# Substitutions in a minibinder against the Bacteroidota protein DinB

The target is damage-inducible protein DinB from Bacteroidota, possibly a single domain of it: MKDHFICLFNYDHYCNKQIIDILLGTDIQGKALDLMAHIFNAQQIWLNRCTQRAMNGLKPWDAIKADELTDTNDKNFSQWCDYVNSLQPADLDGVISYQNFSGASFNDQLIDIISHVINHGTHHRAQVGQLLKAAGAELPATDYVHYIRTIKAFITNTQ

The starting design is an 80-residue minibinder: SPPDSPPALKALRQLKKDIAKLRKLLANPGSSLKAIKKQAKKAVRSLKRYLRKSKNFSKVQYNRLEVAEAVAKYAARAAQ

Structure prediction before any mutation:
């Protein structure tokens, strides 16, 4: 289970990097930039919930400058990988208790939270991809099966 | 993750140089496939040296991804 989540965060980081590199090479920033920032803000918000850390004013739609996206992706990836790697088998069956921004309380399984973070990233990258494609950008193949056959295959063979 | 030891940091510095050189070759349409292949092999060797020395989990994951992306770009260019 833990190794599979590490694989999914590797996939998430790879896809984010491919989209960021294209976004930085185009004149389109507005909505596409906001969506990428939202992916990263959500990643940090959920990590704070899982680790019982304060939000310190972090909000889901906070702005991130275009020239900070690469470093933000790298930072979030490092933090999530180290967090998941620190988990014991019993932690993966655990429940995370948190409050949302309206103060409502929730108790969610950790495996569902991690799955949401990955699915949330895929959802919003698809929106960014449509905006970039409409602006004439050529998008790389980022579907999970392609990643498995290329990037993951290389990583597996260098273990 | 434990911080990297001095030998691991030295290996990481060399790996970063080798990745940067490979990316520069890949970005230049005039680069020969032979030059790109040679540099890709060098980057893979430097990755393996870093992997043997490092106990830093997230840095290991990151650098595997960096080399994997560059090697995939070489493979795609070679298939044309």
């Amino acid at each position: 289970m833990k190794d599979h989540f590490i694989c999914l965060f590797n996939y998430d980081h790879y896809c984010n990097k491919q989209i960021i590199d294209i976004l930085l090479g185009t004149d389109i920033q507005g909505k596409a930039l906001d969506l990428m920032a939202h992916i990263f803000n959500a990643q940090q918000i959920w990590l704070n919930r899982c680790t019982q850390r304060a939000m310190n004013g972090l909000k889901p739609w906070d702005a991130i400058k275009a020239d900070e996206l690469t470093d933000t992706n790298d930072k979030n990836f490092s933090q999530w990988c180290d967090y998941v790697n620190s988990l014991q088998p019993a932690d993966l069956d655990g429940v995370i208790s948190y409050q949302n921004f309206s103060g409502a309380s929730f108790n969610d399984q950790l495996i569902d939270i991690i799955s949401h973070v990955i699915n949330h990233g895929t959802h919003h990258r698809a929106q960014v991809g449509q905006l970039l494609k409409a602006a004439g950008a050529e998008l790389p193949a980022t579907d999970y099966v392609h990643y498995i056959r290329t990037i993951k295959a290389f990583i597996t063979n260098t273990q | 993750s434990p911080p990297d030891s001095p030998p691991a940091l030295k290996a990481l510095r060399q790996l970063k140089k080798d990745i940067a050189k490979l990316r520069k070759l890949l970005a230049n349409p005039g680069s020969s496939l032979k030059a790109i292949k040679k540099q890709a092999k060098k980057a893979v060797r430097s990755l393996k040296r870093y992997l043997r020395k490092s106990k830093n989990f997230s840095k290991v994951q990151y650098n595997r991804l960096e080399v994997a992306e560059a090697v995939a770009k070489y493979a795609a260019r070679a298939a044309q």

The site is largely helical. Binder helix 3 lies across a nonpolar patch (target Ile6, Phe77 and Cys81) and a more polar stretch (target Asn10, His13, Lys17 and Gln18), with hydrogen bonds to target Ser78 and Asp82 at one end. Binder helices 2 and 3 also meet a second nonpolar patch, formed by target Ile151, Phe154 and Ile155.

No binding was measured; all structures and effects come from a structure prediction model. Each round alters the parent, meaning the best design so far.

## Round 1: Arg64Tyr + Glu69Asp + Ala75Phe

The predicted effect of Arg64Tyr + Glu69Asp + Ala75Phe is to strengthen binding. Binder Phe75 reaches target Thr150 and Phe154, where alanine had no lasting contact. Binder Tyr64 keeps the contact with target Ile155 and adds Asn10. The shorter binder Asp69 still touches target Lys17, but loses that salt bridge and the hydrogen bond to target Gln18.

The binder shifts, bringing its Lys37, Ala40 and Lys41 against target Phe154. Fuller burial of that ring plausibly helps, though no single substitution can be credited. All three are carried forward.

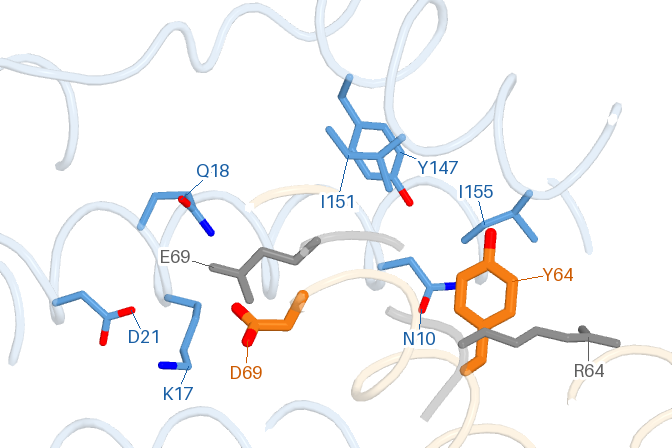
Glu69Asp and Arg64Tyr near target Asn10, Lys17, Gln18 and Ile155, with old side chains gray, new ones orange and target residues blue. Only one of the repeated predictions is pictured each time, with dashes for its possible hydrogen bonds; the text goes by what most predictions agree on, which may be fewer bonds.

## Round 2: Arg45Glu + Lys48Leu + Ala68Lys

With Arg45Glu + Lys48Leu + Ala68Lys present, the binder's hold is expected to loosen greatly. In the parent, binder Arg45 and Lys48 hydrogen-bond to the target's C-terminal backbone, while binder Ala68 grazes target Ile151 and Ile155. The variant cannot be placed reliably on the target. Lost hydrogen-bond donors, or a long charged side chain in a tight nonpolar space, could be responsible. The parent stands.

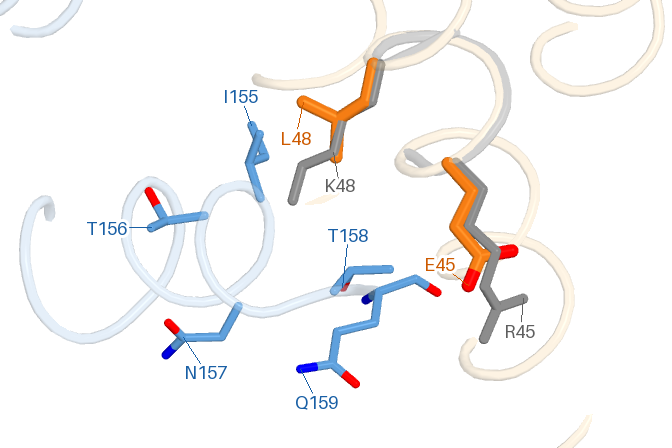
Lys48Leu and Arg45Glu, overlaid on the parent's pose, beside target residues Ile155 to Gln159.

## Round 3: Lys41Glu + Leu65Asn

The modelled interface of Lys41Glu + Leu65Asn is likely better than the parent's. Binder residue 41 rests against target Phe154 and Thr158 in either form. Binder Leu65 lay against target Asn10, His13 and Phe77, whereas asparagine hydrogen-bonds to His13 and the Asn10 backbone. A smaller, less greasy residue may suit this partly polar spot, but the two substitutions are not separated. Both enter the parent.

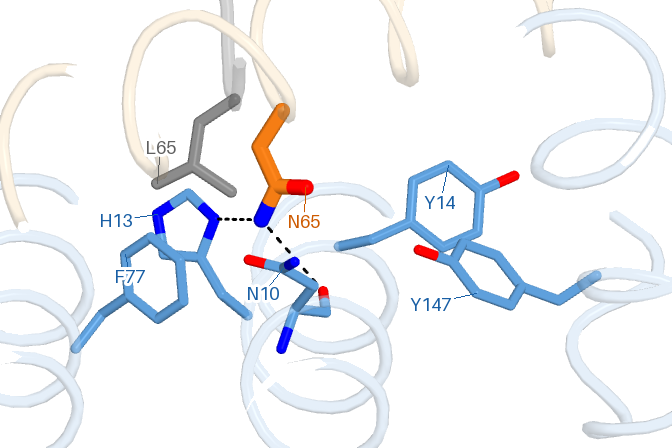
Leu65Asn among target Asn10, His13, Tyr14 and Phe77.

## Round 4: Lys37Ser + Arg45Gly

In the Lys37Ser + Arg45Gly mutant, predicted binding is diminished. Binder Ser37 no longer reaches target Phe154, and binder Gly45 only brushes target Gln159, without arginine's hydrogen bond. Binder Glu41 also leaves target Phe154, although binder Tyr74 arrives there. Either shortened side chain, or glycine's low helix propensity, could explain the decline. Neither substitution is kept.

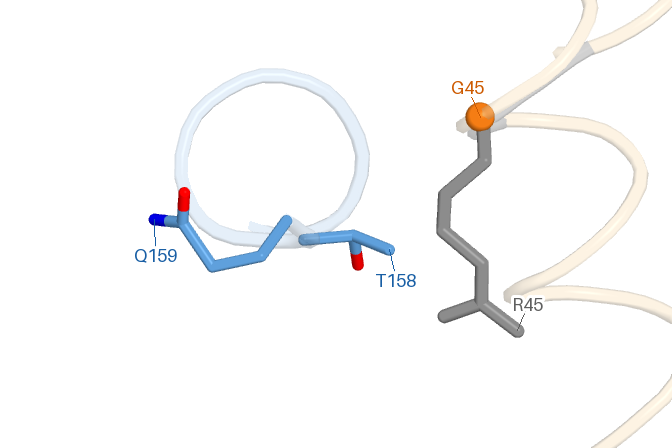
Arg45Gly beside target Thr158 and Gln159.

## Round 5: Asn65Thr

Asn65Thr is computed to be about affinity-neutral. Threonine keeps the hydrogen bond to target His13 and touches target Asn10 and Phe77, but loses the bond to the Asn10 backbone. Binder Glu66 gains a salt bridge to target Lys17. The backbone bond seems dispensable or compensated, and the parent keeps asparagine.

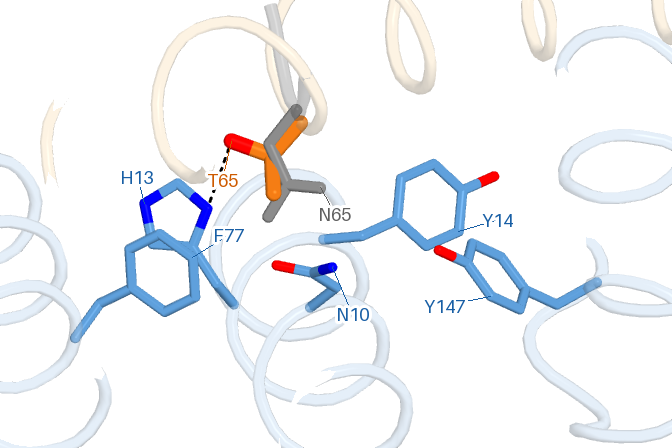
Asn65Thr with target Asn10, His13 and Phe77.

## Round 6: Gln61Asn

The Gln61Asn variant is predicted to be far less able to bind. Binder Gln61 lies against target Ile6, Phe77 and Cys81 while hydrogen-bonding to target Asn10. Asparagine, one methylene shorter, loses both Ile6 and Asn10, and binder Ser58 and Lys37 lose contacts too. Because the amide group is unchanged, reach appears to be what matters. Glutamine stays.

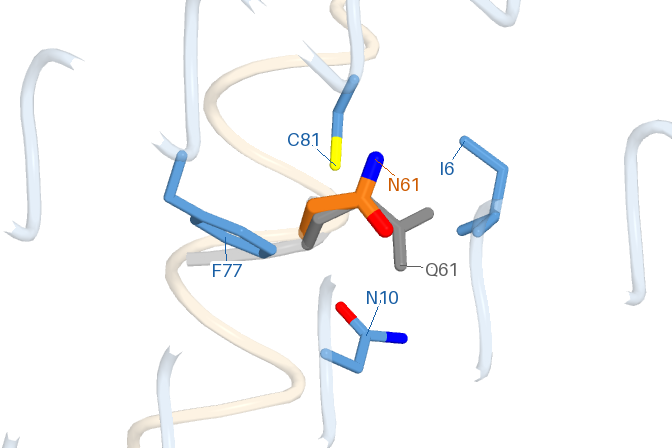
Gln61Asn among target Ile6, Asn10, Phe77 and Cys81.

## Round 7: Phe75Tyr

Phe75Tyr leaves predicted binding much as it is. Either ring lies against target Thr150 and Phe154, and the added hydroxyl finds no new partner. The parent is unchanged.

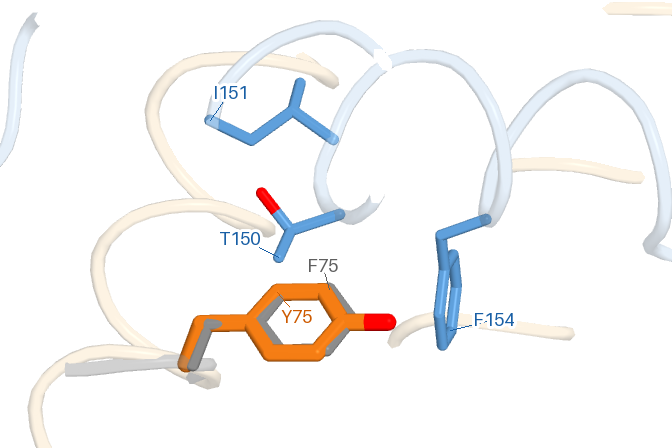
Phe75Tyr beside target Thr150, Ile151 and Phe154.

## Round 8: Lys48Thr + Ser58Arg

When Lys48Thr + Ser58Arg is present, the modelled hold loosens sharply. Binder Thr48 loses lysine's hydrogen bonds to the backbone of target Ile155, Thr156 and Thr158. Binder Arg58 forms a salt bridge with target Asp82, but serine's hydrogen bonds to that residue disappear, and binder Gln61 leaves target Ile6. The new charge pair apparently cannot offset these losses, whichever substitution dominates. Both are discarded.

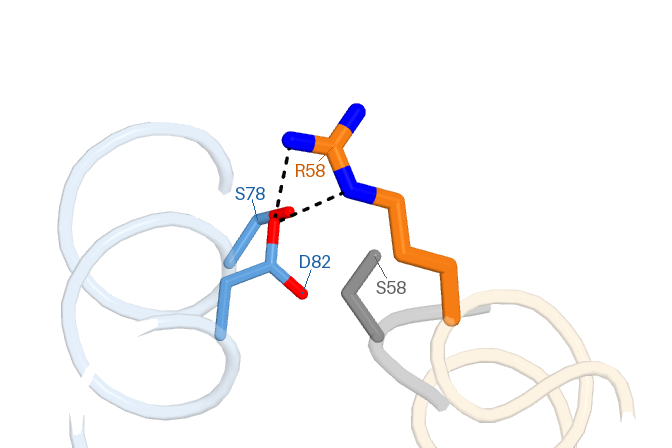
Ser58Arg with target Ser78 and Asp82.

## Round 9: Arg45Thr

For Arg45Thr, the computed interface is probably on a par with the parent's. Threonine gives up arginine's packing against target Gln159 but still hydrogen-bonds to its backbone. Neither length nor positive charge seems necessary here. The parent is retained.

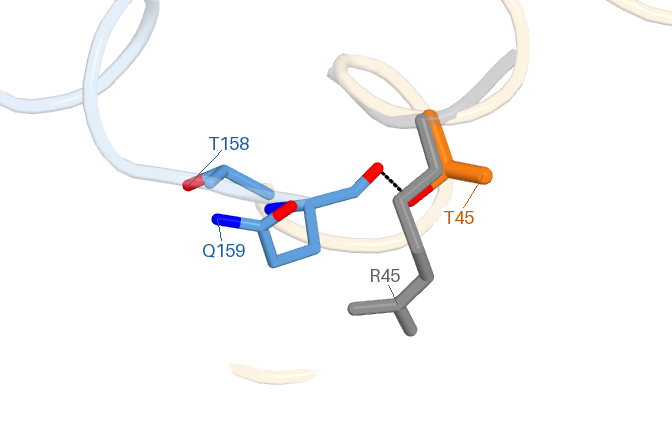
Arg45Thr next to target Thr158 and Gln159.

## Round 10: Ala40Trp + Gln61Leu

The Ala40Trp + Gln61Leu mutant shows greatly diminished predicted binding. The binder adopts a different pose, in which its Trp40 lacks alanine's contact with target Phe154. Binder Leu61 touches target Ile6, Cys7, Asn10 and Ile151, without glutamine's hydrogen bond. Tryptophan's bulk or the missing amide could each unsettle the original arrangement. Neither change is kept.

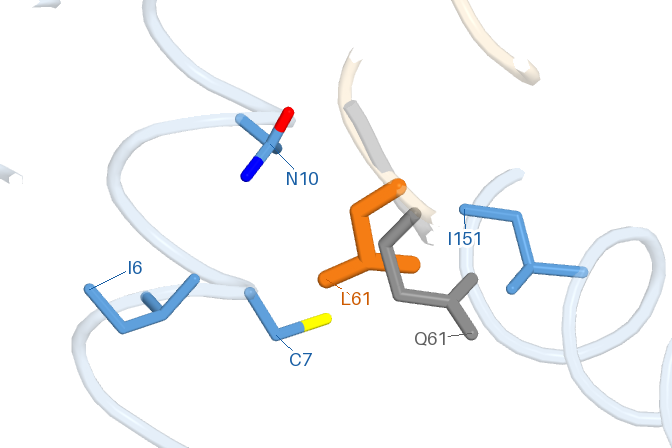
Gln61Leu, with the parent overlaid on the new pose, near target Ile6, Cys7, Asn10 and Ile151.

## Round 11: Ser1Asn

Ser1Asn is classed as roughly neutral for predicted affinity. At this loop position on the binder's N-terminus, both small polar residues hydrogen-bond to target Asp82. Serine remains.

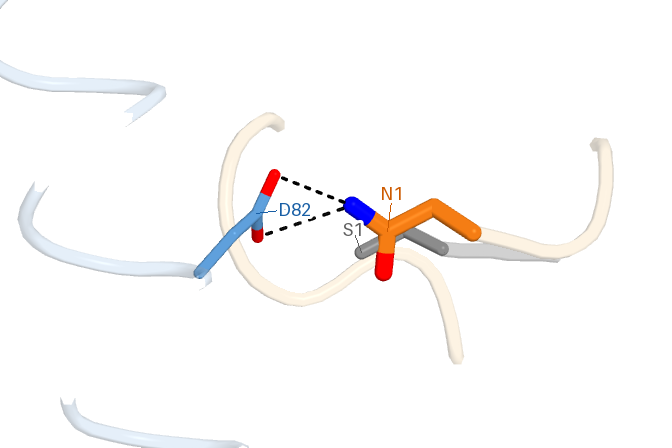
Ser1Asn beside target Asp82.

## Round 12: Gln61Met + Asn65Leu + Phe75Lys

Gln61Met + Asn65Leu + Phe75Lys is expected to leave the binder far less able to bind. No dependable pose emerges, so the new contacts are unknown. The substitutions remove the amides that bond to target Asn10 and His13, along with a ring that covers target Phe154. Any of these losses could contribute, and the parent stands.

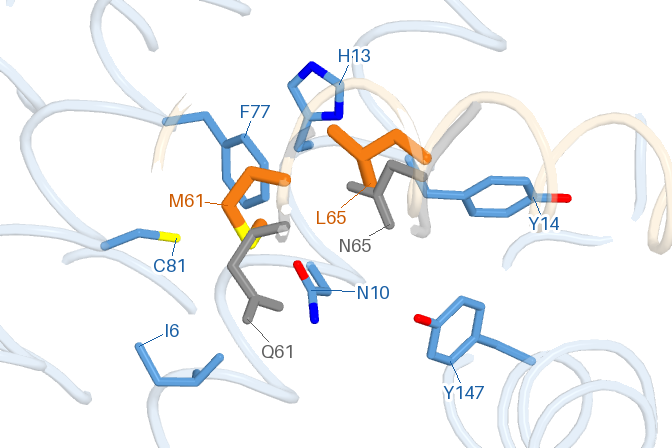
Asn65Leu and Gln61Met, overlaid on the parent's pose, near target Ile6, Asn10, His13 and Phe77.

## Round 13: Phe57Tyr + Gln61Gly + Asp69Pro

The computed effect of Phe57Tyr + Gln61Gly + Asp69Pro is to weaken binding severely. Binder Tyr57 keeps target Asn85 but loses Ile6 and Cys81, and binder Gly61 scarcely reaches target Asn10 and Phe77. Binder Pro69 trades contacts with target Lys17 and Gln18 for Tyr14. The nonpolar patch loses much of its cover, and glycine and proline may also destabilize helix 3. The set is dropped.

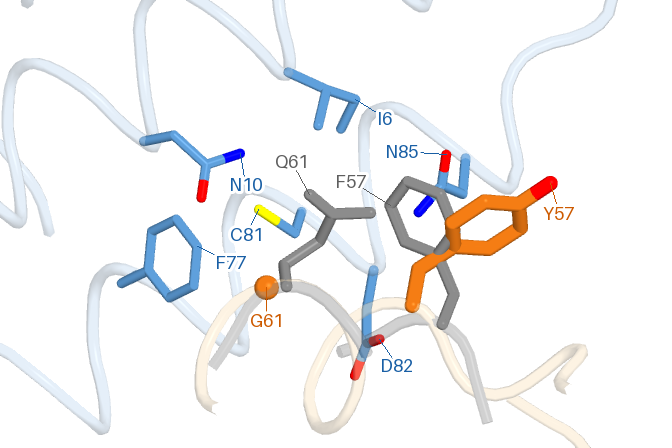
Phe57Tyr and Gln61Gly near target Ile6, Asn10, Phe77, Cys81 and Asn85.

## Round 14: Ala72Gly

With Ala72Gly in place, the hold is predicted to tighten. Alanine sat against target Tyr14 and Ile151, which glycine only grazes. Elsewhere, binder Asn65 gains contact with target Phe77, and binder Lys73 forms a salt bridge with target Asp21. Removing the methyl group may let helix 3 settle more favorably along the site. This variant becomes the parent.

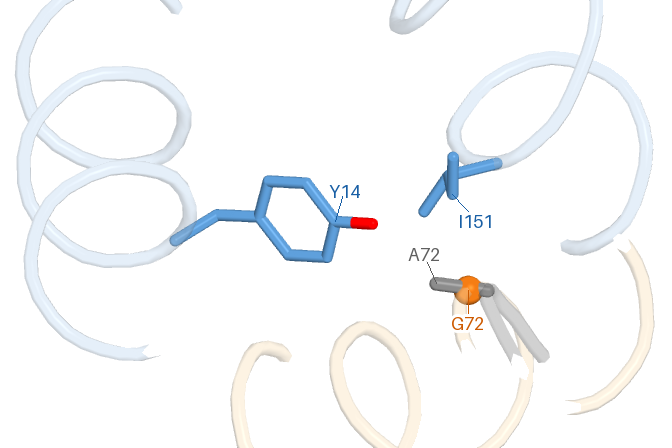
Ala72Gly beside target Tyr14 and Ile151.

## Round 15: Glu41Gln + Leu47Phe

The predicted interface of Glu41Gln + Leu47Phe likely matches the parent's. Binder Gln41 touches target Phe154 and Thr158 as glutamate does, suggesting that the negative charge is unnecessary. Binder Phe47 makes no lasting contact, where leucine only skimmed target Ile155. The salt bridge to target Asp21 is lost, while packing on target Asn10 and His13 increases. The parent is kept.

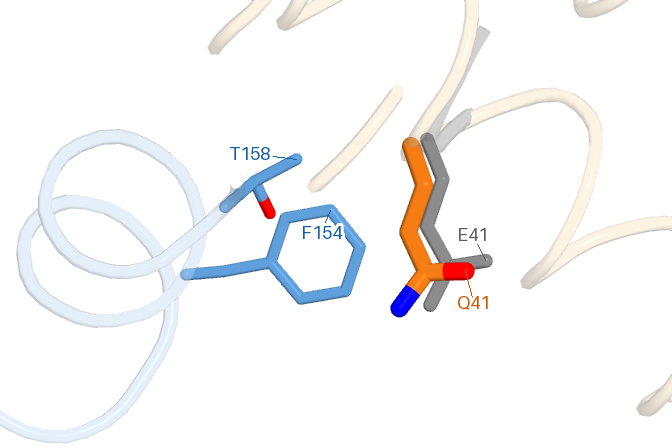
Glu41Gln with target Phe154 and Thr158.

## Round 16: Arg45His

In the Arg45His mutant, modelled binding is essentially preserved. Histidine keeps the contact with target Gln159 and adds a hydrogen bond to its backbone, which arginine lacks in this parent. A bond to the last residue of the target chain may be worth little. Arginine stays.

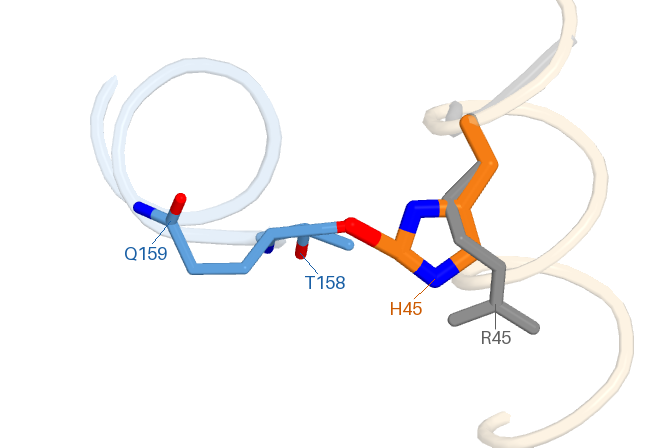
Arg45His near target Thr158 and Gln159.

## Round 17: Val67Met

Val67Met is predicted to be close to affinity-neutral. Both nonpolar side chains meet target Ile155. Binder Ser58 loses some contacts with target Ser78 and Asp82, perhaps offset by new packing from binder Lys48 and Asn65. The parent keeps valine.

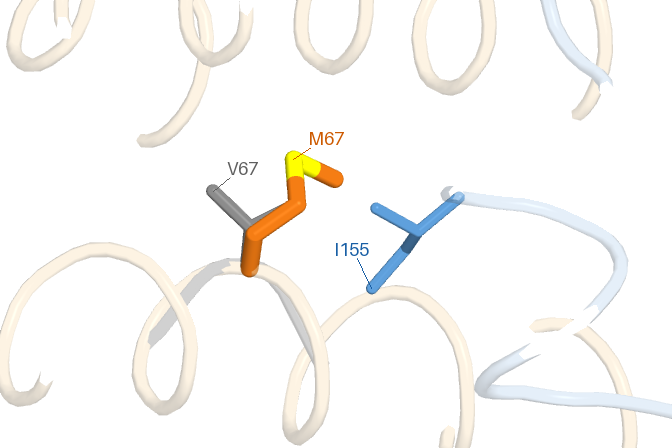
Val67Met beside target Ile155.

## Round 18: Asn65Gly

The Asn65Gly variant is expected to be about as able to bind as the parent. Glycine loses the hydrogen bonds to target Asn10 and His13, retaining only a slight touch on His13. Binder Tyr64 gains target Asn10, and binder Gln61 loses target Ile6. Asparagine's bonds thus appear dispensable, so the gain in round 3 may owe more to removing leucine or to changing binder residue 41. The parent is unchanged.

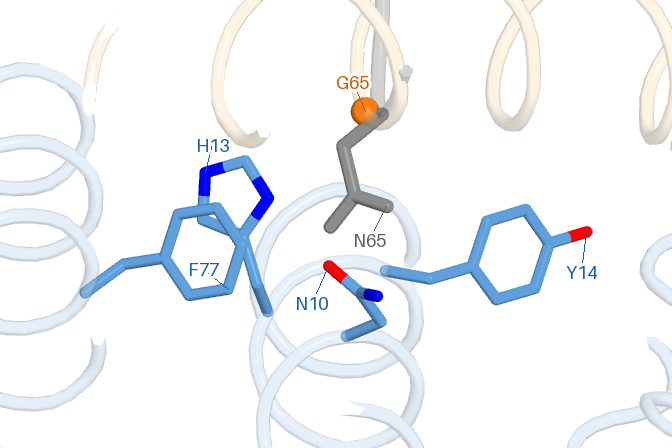
Asn65Gly among target Asn10, His13, Tyr14 and Phe77.

## The resulting design

The best design is the round 14 variant: SPPDSPPALKALRQLKKDIAKLRKLLANPGSSLKAIKKQAEKAVRSLKRYLRKSKNFSKVQYNYNEVADAVGKYFARAAQ

It carries Lys41Glu + Arg64Tyr + Leu65Asn + Glu69Asp + Ala72Gly + Ala75Phe. Its interface is modelled with confidence, and it is predicted to bind far better than the starting design.

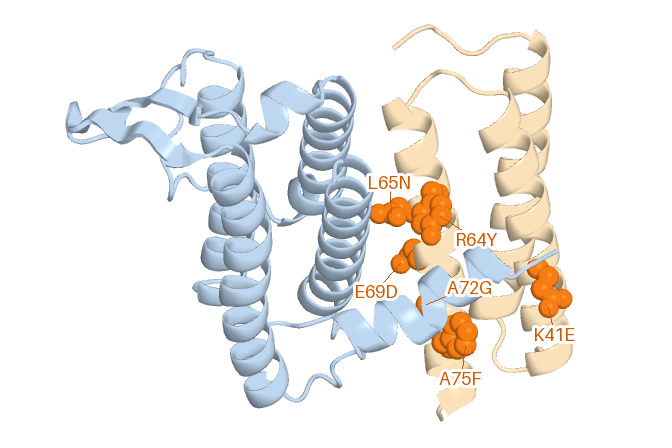
The final complex, with the target pale blue, the binder pale orange and side chains that differ from the start as orange spheres.

## What the predictions favor

The clearest preference is for glutamine at binder position 61, long enough to cover target Ile6, Phe77 and Cys81 while bonding to Asn10. Every variant replacing it fares far worse, although only asparagine is tested alone. Binder Phe57 and Ser58 add nonpolar cover and hydrogen bonds nearby, and binder Lys48 holds the target's C-terminal backbone. These three seem worth keeping, though the evidence comes from combined substitutions.

The predictions also favor surrounding target Phe154, with long side chains at binder positions 37 and 41, small nonpolar ones at 40, 44 and 71, and an aromatic ring at 75. Glycine is preferred to alanine at binder position 72, facing target Tyr14 and Ile151. Other binder positions are permissive: 65 accepts asparagine, threonine or glycine, 45 accepts arginine, threonine or histidine, and 67 accepts valine or methionine.

The change most clearly to avoid is shortening binder Gln61. Removing its amide, or giving the binder tryptophan at 40, arginine at 58, lysine at 68 or proline at 69, also accompanies large predicted losses, though none of these is tested in isolation.